# Reshaping a nanobody against an anti-sigma factor antagonist

Our target is an anti-sigma factor antagonist from Bacillota.

Here is its sequence: MENKIEIIDEKEVVISPVGNIDFSNSQVLKKELLRFLEKGYQKFIIDFSEVESIDSSGLGKILLFHKRIKEKKGKLIIKNVKSNYIKNMFELIHLNKVIEIETELN

And here is the starting nanobody, numbered sequentially along the chain: QVQLVESGGGSVQAGGSLRLSCAASGQISSVIFVGWFRQAPGKEREGVAALLIAVDLTYYADSVKGRFTVSLDNAKNTVYLQMNSLKPEDTALYYCAASSRRSIPTLRPSEYDYWGQGTQVTVSA

Predicted starting complex, target first:
């Protein structure tokens, strides 16, 4: 299973995981995110529209990447969360207080 | 457009190595992904390896992971496929392909716009 990668311009990338974000999938996602950051990208969107679940390994890697991008004055946005399981978990842990979560469900 | 010419194919015994080359010319600055694909007789073309040029990220099919390595020489506009520990199952016509699309699954042939003519790899038992 491959993450869909959309290069918007030389500073902005959208990465769209599919299915479950588990240990192995999140390793790929982490590698992709860090490589773009290393190359000077500043705006990162993780599109959750096809994500069904996320475990602690996946969440931890996203939080570590958020810390890394914040140190470089960049921005990470999570968008299109469709899974009620994920919505409820993100609400419970107050993830929106840490990472911008874009809710364009209208 | 973009022209791709493969070379380096041939016959080798199982366990051997070959290095394929893909020389690119034309409007290559627009190329975002380069991939290696293969097609054995009677089978569908399948993805082998891919490279996201802007950030030098590599992707491999599970069947070749650990044995094959894709790399890029920017000075020569050439992508290589180093194939080690070759098996008879690796026998196929190998194609280099390029995509200018910004959003693709990296190992899906339908997402690649430019194709070389192919180079034959034959691995004998």

Every structure and every effect of a swap that follows is inferred from computer predictions, and none is measured.

## CDR3 and the target's N-terminus

We begin with two swaps in the nanobody's CDR3, P105R and T106Y. This mutant is predicted to bind far better than the starting design. The old proline and threonine contact only the target's E2. Now R105 hydrogen-bonds to the backbone of E2, lies against the target's K4 and forms a salt bridge with its E50. Y106 settles against target residues E2, N3 and I5, with hydrogen bonds to the N3 backbone and to E32. Nearby, the binder's I104 gains a backbone hydrogen bond with the target's I5.

The longer side chains seem to tie the loop to more of the surface, though we can't divide the credit between them. This mutant becomes our template, the running best on which new swaps are made.

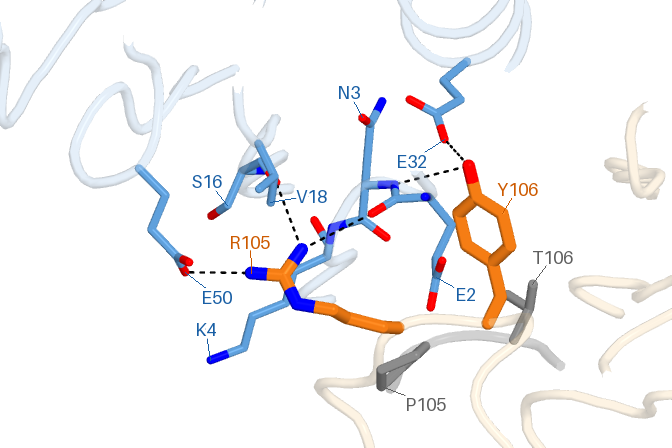
P105R and T106Y, with old side chains in gray, new ones in orange, and target residues including E2, N3, K4, E32 and E50 in blue. Only one of the repeated predictions is pictured each time, with dashes for its possible hydrogen bonds; the text follows the consensus of the predictions, so the two can differ.

## Position 54 in CDR2

Now let's move to CDR2 and make A54S. The result is a predicted gain. The alanine has no consistent contact with the target, and the serine only grazes the target's Y41, so the contacts don't really explain the improvement. S54 goes into the template.

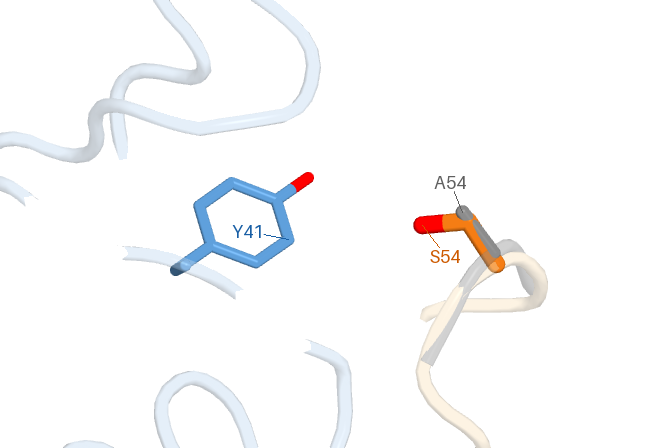
A54S beside the target's Y41.

What about a larger, greasier residue there, S54L? Predicted affinity is about the same. The leucine trades the brush with Y41 for contact with the target's I7, while the binder's T58 loses a hydrogen bond to the target's K31. Perhaps those changes cancel. We keep the serine.

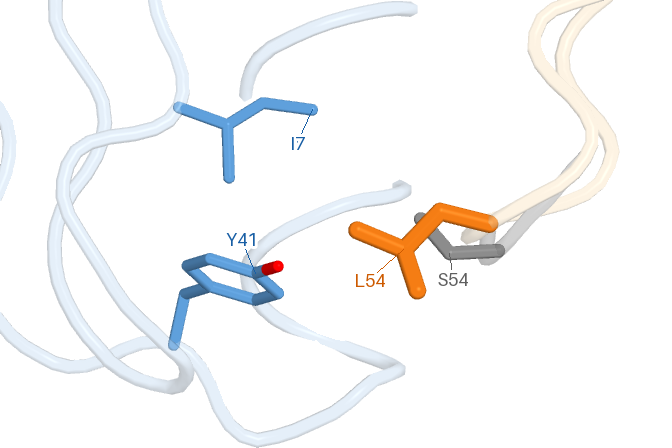
S54L with the target's I7 and Y41.

## CDR3 along the target's first strand

Back in CDR3, we pair S103Y with R105E, and the mutant is predicted to bind far more weakly. Y103 keeps the serine's contact with the target's E6 and adds a hydrogen bond to its K4. E105 makes a salt bridge with that same lysine, but gives up arginine's links to the target's E2 and E50. The backbone bond from binder I104 to target I5 goes too, as does the bond from binder Y106 to target E32. Apparently the new attractions to K4 can't make up for a less well seated loop. The template stands.

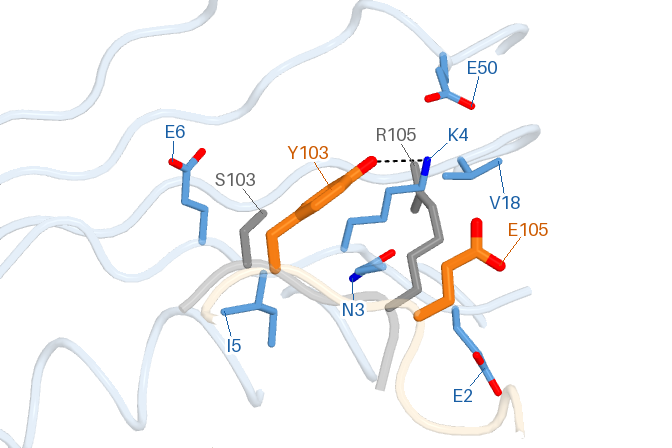
S103Y and R105E near target residues E2, K4, E6 and E50.

Next come two phenylalanines, R105F and L107F. The pair is predicted to be tolerated, with no clear change. F105 can't make arginine's hydrogen bond or salt bridge, but its ring rests against the target's E2, N3, K4 and V18. At 107, a faint touch on E2 gives way to no regular contact. So broad packing at 105 may be able to stand in for the polar links. With nothing gained, we leave the template alone.

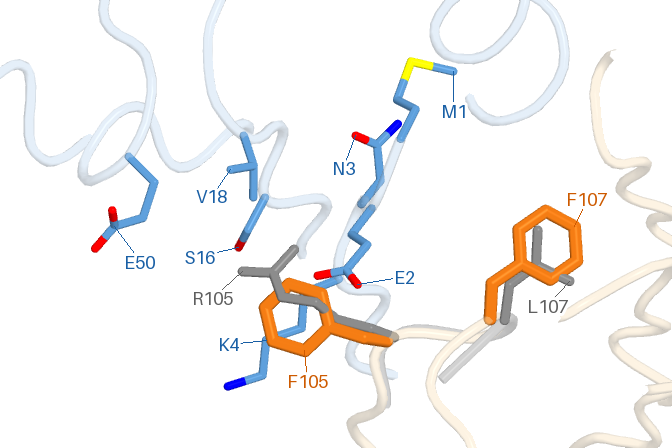
R105F and L107F among target residues including E2, N3, K4 and V18.

Take I104L together with Y106S. Here predicted affinity is higher. L104 keeps the backbone bond to the target's I5. The small S106 sheds tyrosine's contacts with target residues N3, I5 and E32, and scarcely reaches E2. Meanwhile, the binder's R105 picks up the target's M1, and its L107 moves against E2.

The loop may fit the N-terminus more comfortably this way, but the contacts give no clear explanation. Notice that a residue can look as well connected as Y106 and still be dispensable. Both swaps join the template.

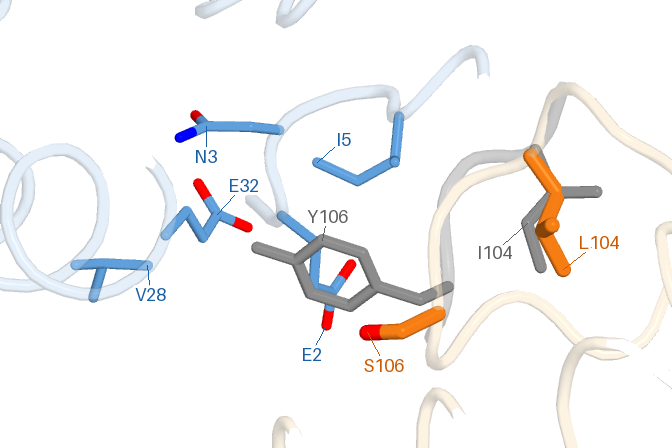
I104L and Y106S with the target's E2, N3, I5, V28 and E32.

## The helix face and the strand edge

Now we change both loops at once, with L57R and R105P. This is predicted to be severely damaging. In the template, L57 nestles among K31, E32, R35 and F36 on a target helix, while R105 spans the target's N-terminus and E50. The mutant can't be placed on the target with any confidence, so we have no new contacts to read. Plausibly, arginine at 57 is unwelcome beside the positive K31 and R35, and proline at 105 lacks reach. Neither swap is kept.

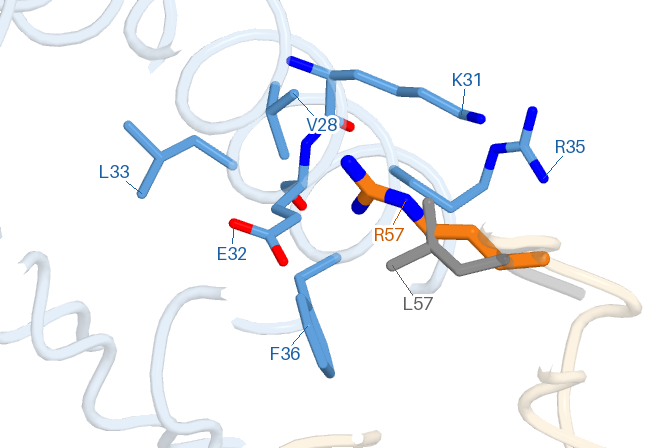
L57R, laid onto the template's pose, near target residues K31, E32, R35 and F36.

At the same positions, try L57E and R105T. We get a large predicted loss. E57 forms a salt bridge with the target's K31 but loses leucine's contact with E32 and F36, and the binder's T58 loses its backbone bond to K31. T105 reaches only the target's E2. Either swap could be responsible, and the new salt bridge doesn't rescue the pair, so we set it aside.

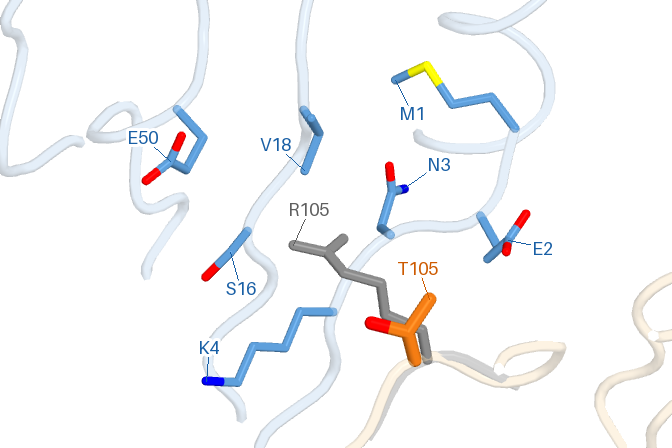
R105T with target residues including M1, E2, K4 and E50.

The next mutant carries R102I and R105N, and it is predicted to bind much worse. The template's R102 pairs backbone to backbone with the target's I7, and its side chain hydrogen-bonds to the main chain of I7 and I8. Isoleucine has no such side-chain donors, and asparagine at 105 is probably too short to reach the target's E50. That is only inference, because no reliable arrangement of the complex emerges. Both arginines stay.

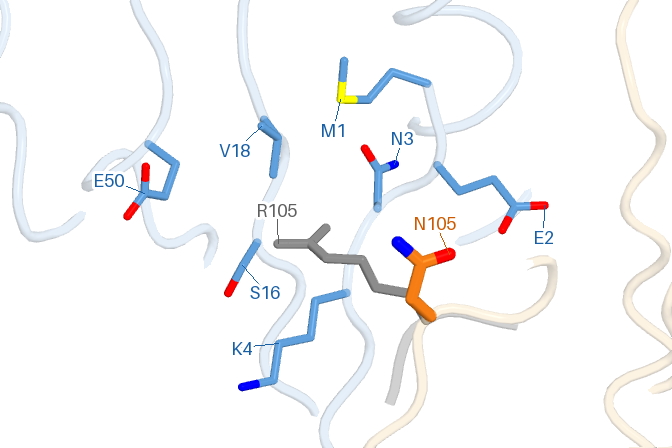
R105N and the target's M1, E2, K4 and E50.

Suppose we put two aromatics into CDR2, D56W and L57Y. Predicted affinity is far lower. D56 has a backbone hydrogen bond to the target's R35, whereas W56 hardly meets that residue. Y57 still lies against the target's E32 and R35 but loses K31 and F36, and the backbone bond from binder T58 to K31 disappears. The rings may be too bulky to let the loop lie close to the helix. We return to the template.

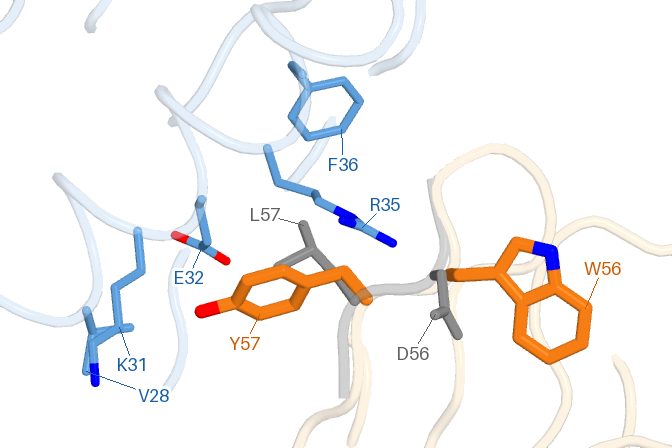
D56W and L57Y facing the target's K31, E32, R35 and F36.

Now consider S54T with L104I. Predicted binding is essentially unchanged. T54 leans on the target's I7, where serine only skims its K39 and Y41. I104 makes the same backbone bond to the target's I5 as leucine does, which may be why these similar side chains look interchangeable here. The template keeps S54 and L104.

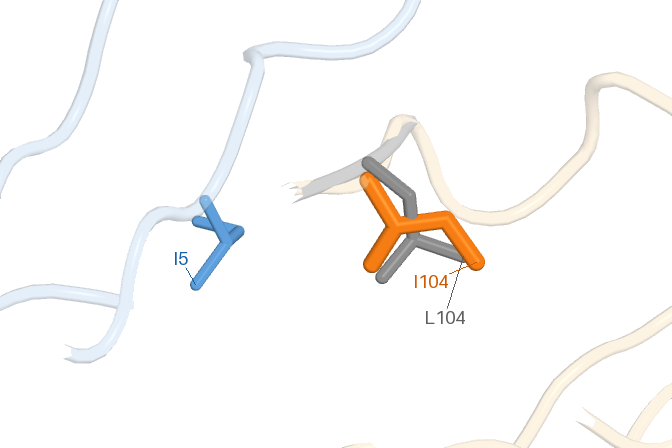
L104I next to the target's I5.

With T58N and R105K, the nanobody is predicted to bind more weakly. At 58, the backbone bond to the target's K31 fades to a slight touch. K105 still contacts the target's E2 and K4, but makes neither the bond to the E2 backbone nor the salt bridge with E50. The binder's S106 and L107 gain hydrogen bonds to E2, evidently without making up the difference. So keeping the positive charge doesn't preserve arginine's contacts, although the swap at 58 may share the blame. We carry neither forward.

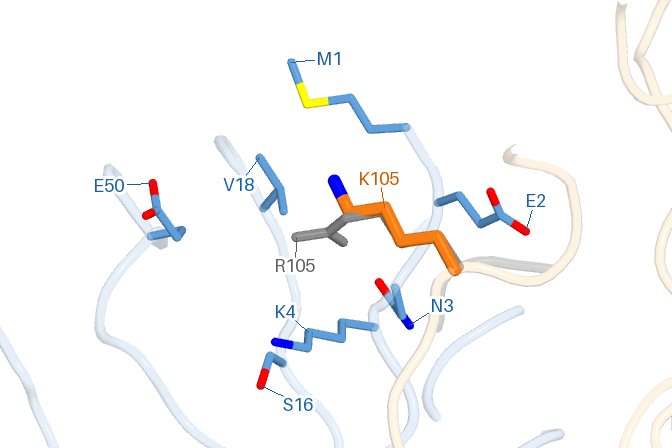
R105K near target residues M1, E2, K4 and E50.

Let's turn to V55Q and L57H in CDR2. The predicted loss is large. In the template, V55 sits against the target's R35, F36 and K39, and L57 meets F36 as well. That phenylalanine and the carbon stretches of the charged side chains around it offer a greasy patch, which polar replacements probably suit poorly. The mutant's position on the target is too uncertain for us to check, and we drop it.

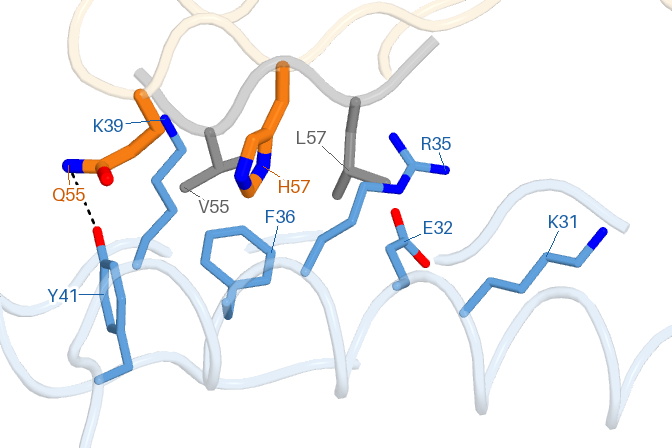
V55Q and L57H with target residues including K31, R35, F36 and K39.

Then we have V55D with L104V, a combination predicted to bind far worse. D55 hydrogen-bonds to the target's K39 and Y41 but leaves R35 and F36. The binder's L57 and T58 shift too, from K31 toward K39 and R35 respectively, as if CDR2 slides along the helix. V104 keeps its backbone bond with the target's I5, so the charge at 55 is the likelier cause. The template is unchanged.

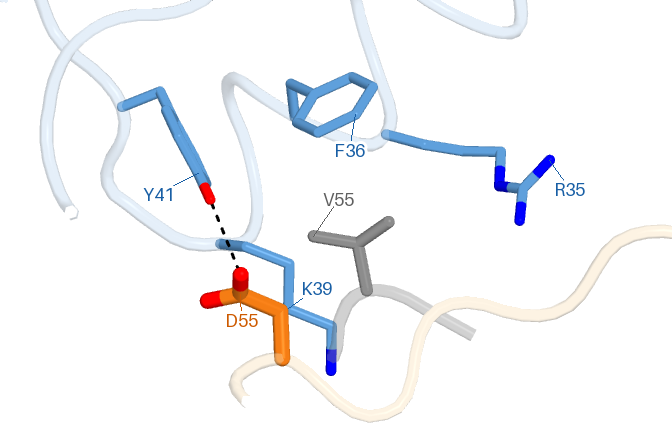
V55D beside the target's R35, F36, K39 and Y41.

## Positions 104 and 105 in CDR3

What happens with L104F and R105H? Predicted affinity is lower. F104 holds the backbone bond and adds packing against the target's I5 and I7, but the binder's R102 loses its side-chain bond to I7. H105 retains only the target's K4, letting go of M1, E2 and E50. The extra packing seems not to repay those losses, and we keep neither swap.

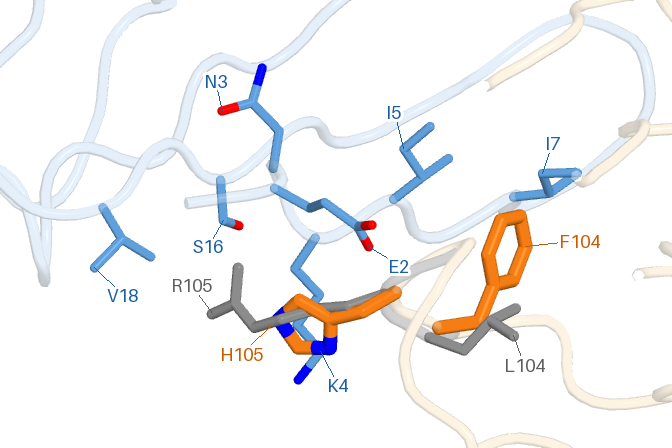
L104F and R105H along target residues including K4, I5 and I7.

Change the same pair to L104R and R105K, and the swaps are predicted to be highly damaging. R104 preserves the backbone bond to the target's I5, while K105 contacts only its K4. The binder's S106 and L107 again bond to the target's E2, and over in CDR2, T58 loses its backbone bond to the target's K31. The drop is larger than with the earlier lysine mutant, which hints that arginine suits 104 poorly, though nothing isolates it. We stay with the template.

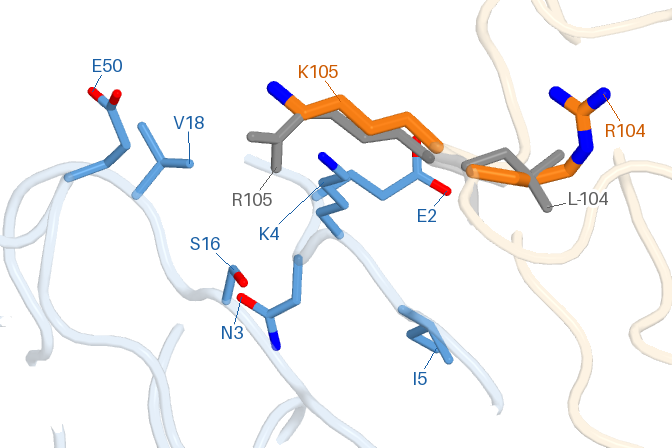
L104R and R105K with the target's E2, K4, I5 and E50.

Here is a single swap, R105Q. It is predicted to bind worse. Glutamine keeps the hydrogen bond to the target's E2 backbone and the contact with K4, but loses M1 and the salt bridge with E50. This time we can assign the effect to position 105, and it suggests that arginine's reach and charge add something beyond that hydrogen bond. R105 stays.

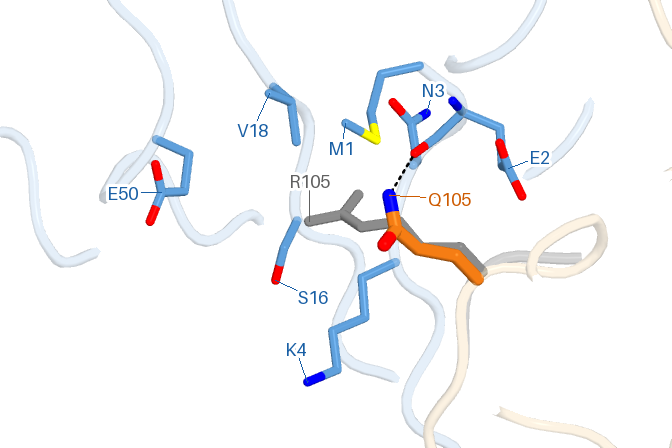
R105Q amid target residues including M1, E2, K4 and E50.

## What this target wants from a binder

Our best design overall is the template carrying A54S, I104L, P105R and T106S, which is predicted to bind far more tightly than the starting nanobody.

Its sequence is: QVQLVESGGGSVQAGGSLRLSCAASGQISSVIFVGWFRQAPGKEREGVAALLISVDLTYYADSVKGRFTVSLDNAKNTVYLQMNSLKPEDTALYYCAASSRRSLRSLRPSEYDYWGQGTQVTVSA

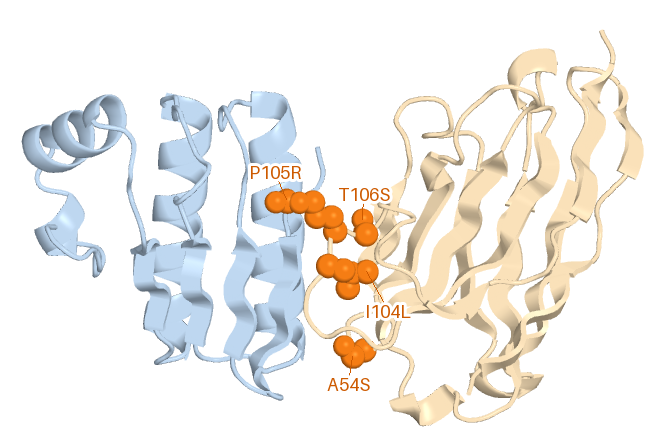
The whole final complex, with the target in pale blue, the binder in pale orange, and side chains that differ from the start as orange spheres.

The confidently modelled interface rests on CDR2 and CDR3. In CDR2, the predictions favor moderately sized aliphatic side chains, V55 and L57, against the target's F36 and its helix neighbors. These accompany backbone bonds from binder positions 55, 56 and 58 to the target's R35 and K31. At binder position 54, serine is preferred to alanine, and leucine or threonine appears tolerated.

In CDR3, the predictions favor backbone pairing of positions 102 and 104 with the target's I7 and I5. That goes with arginine at 102, whose side chain also bonds to the strand, and leucine or isoleucine at 104. A small serine is enough at 106. At 105 they favor arginine, stretching from the target's N-terminus to E50. Of the replacements tried there, only phenylalanine, alongside L107F, keeps pace.

As for what to avoid, the predictions go against charged or polar residues at 55 and 57, bulky rings at 56 and 57 together, and lysine or shorter polar residues at 105. Most of that evidence comes from double swaps, so individual blame is uncertain. Still, in these models, a new salt bridge or hydrogen bond doesn't pay when it comes with a loop losing its backbone hold on the target.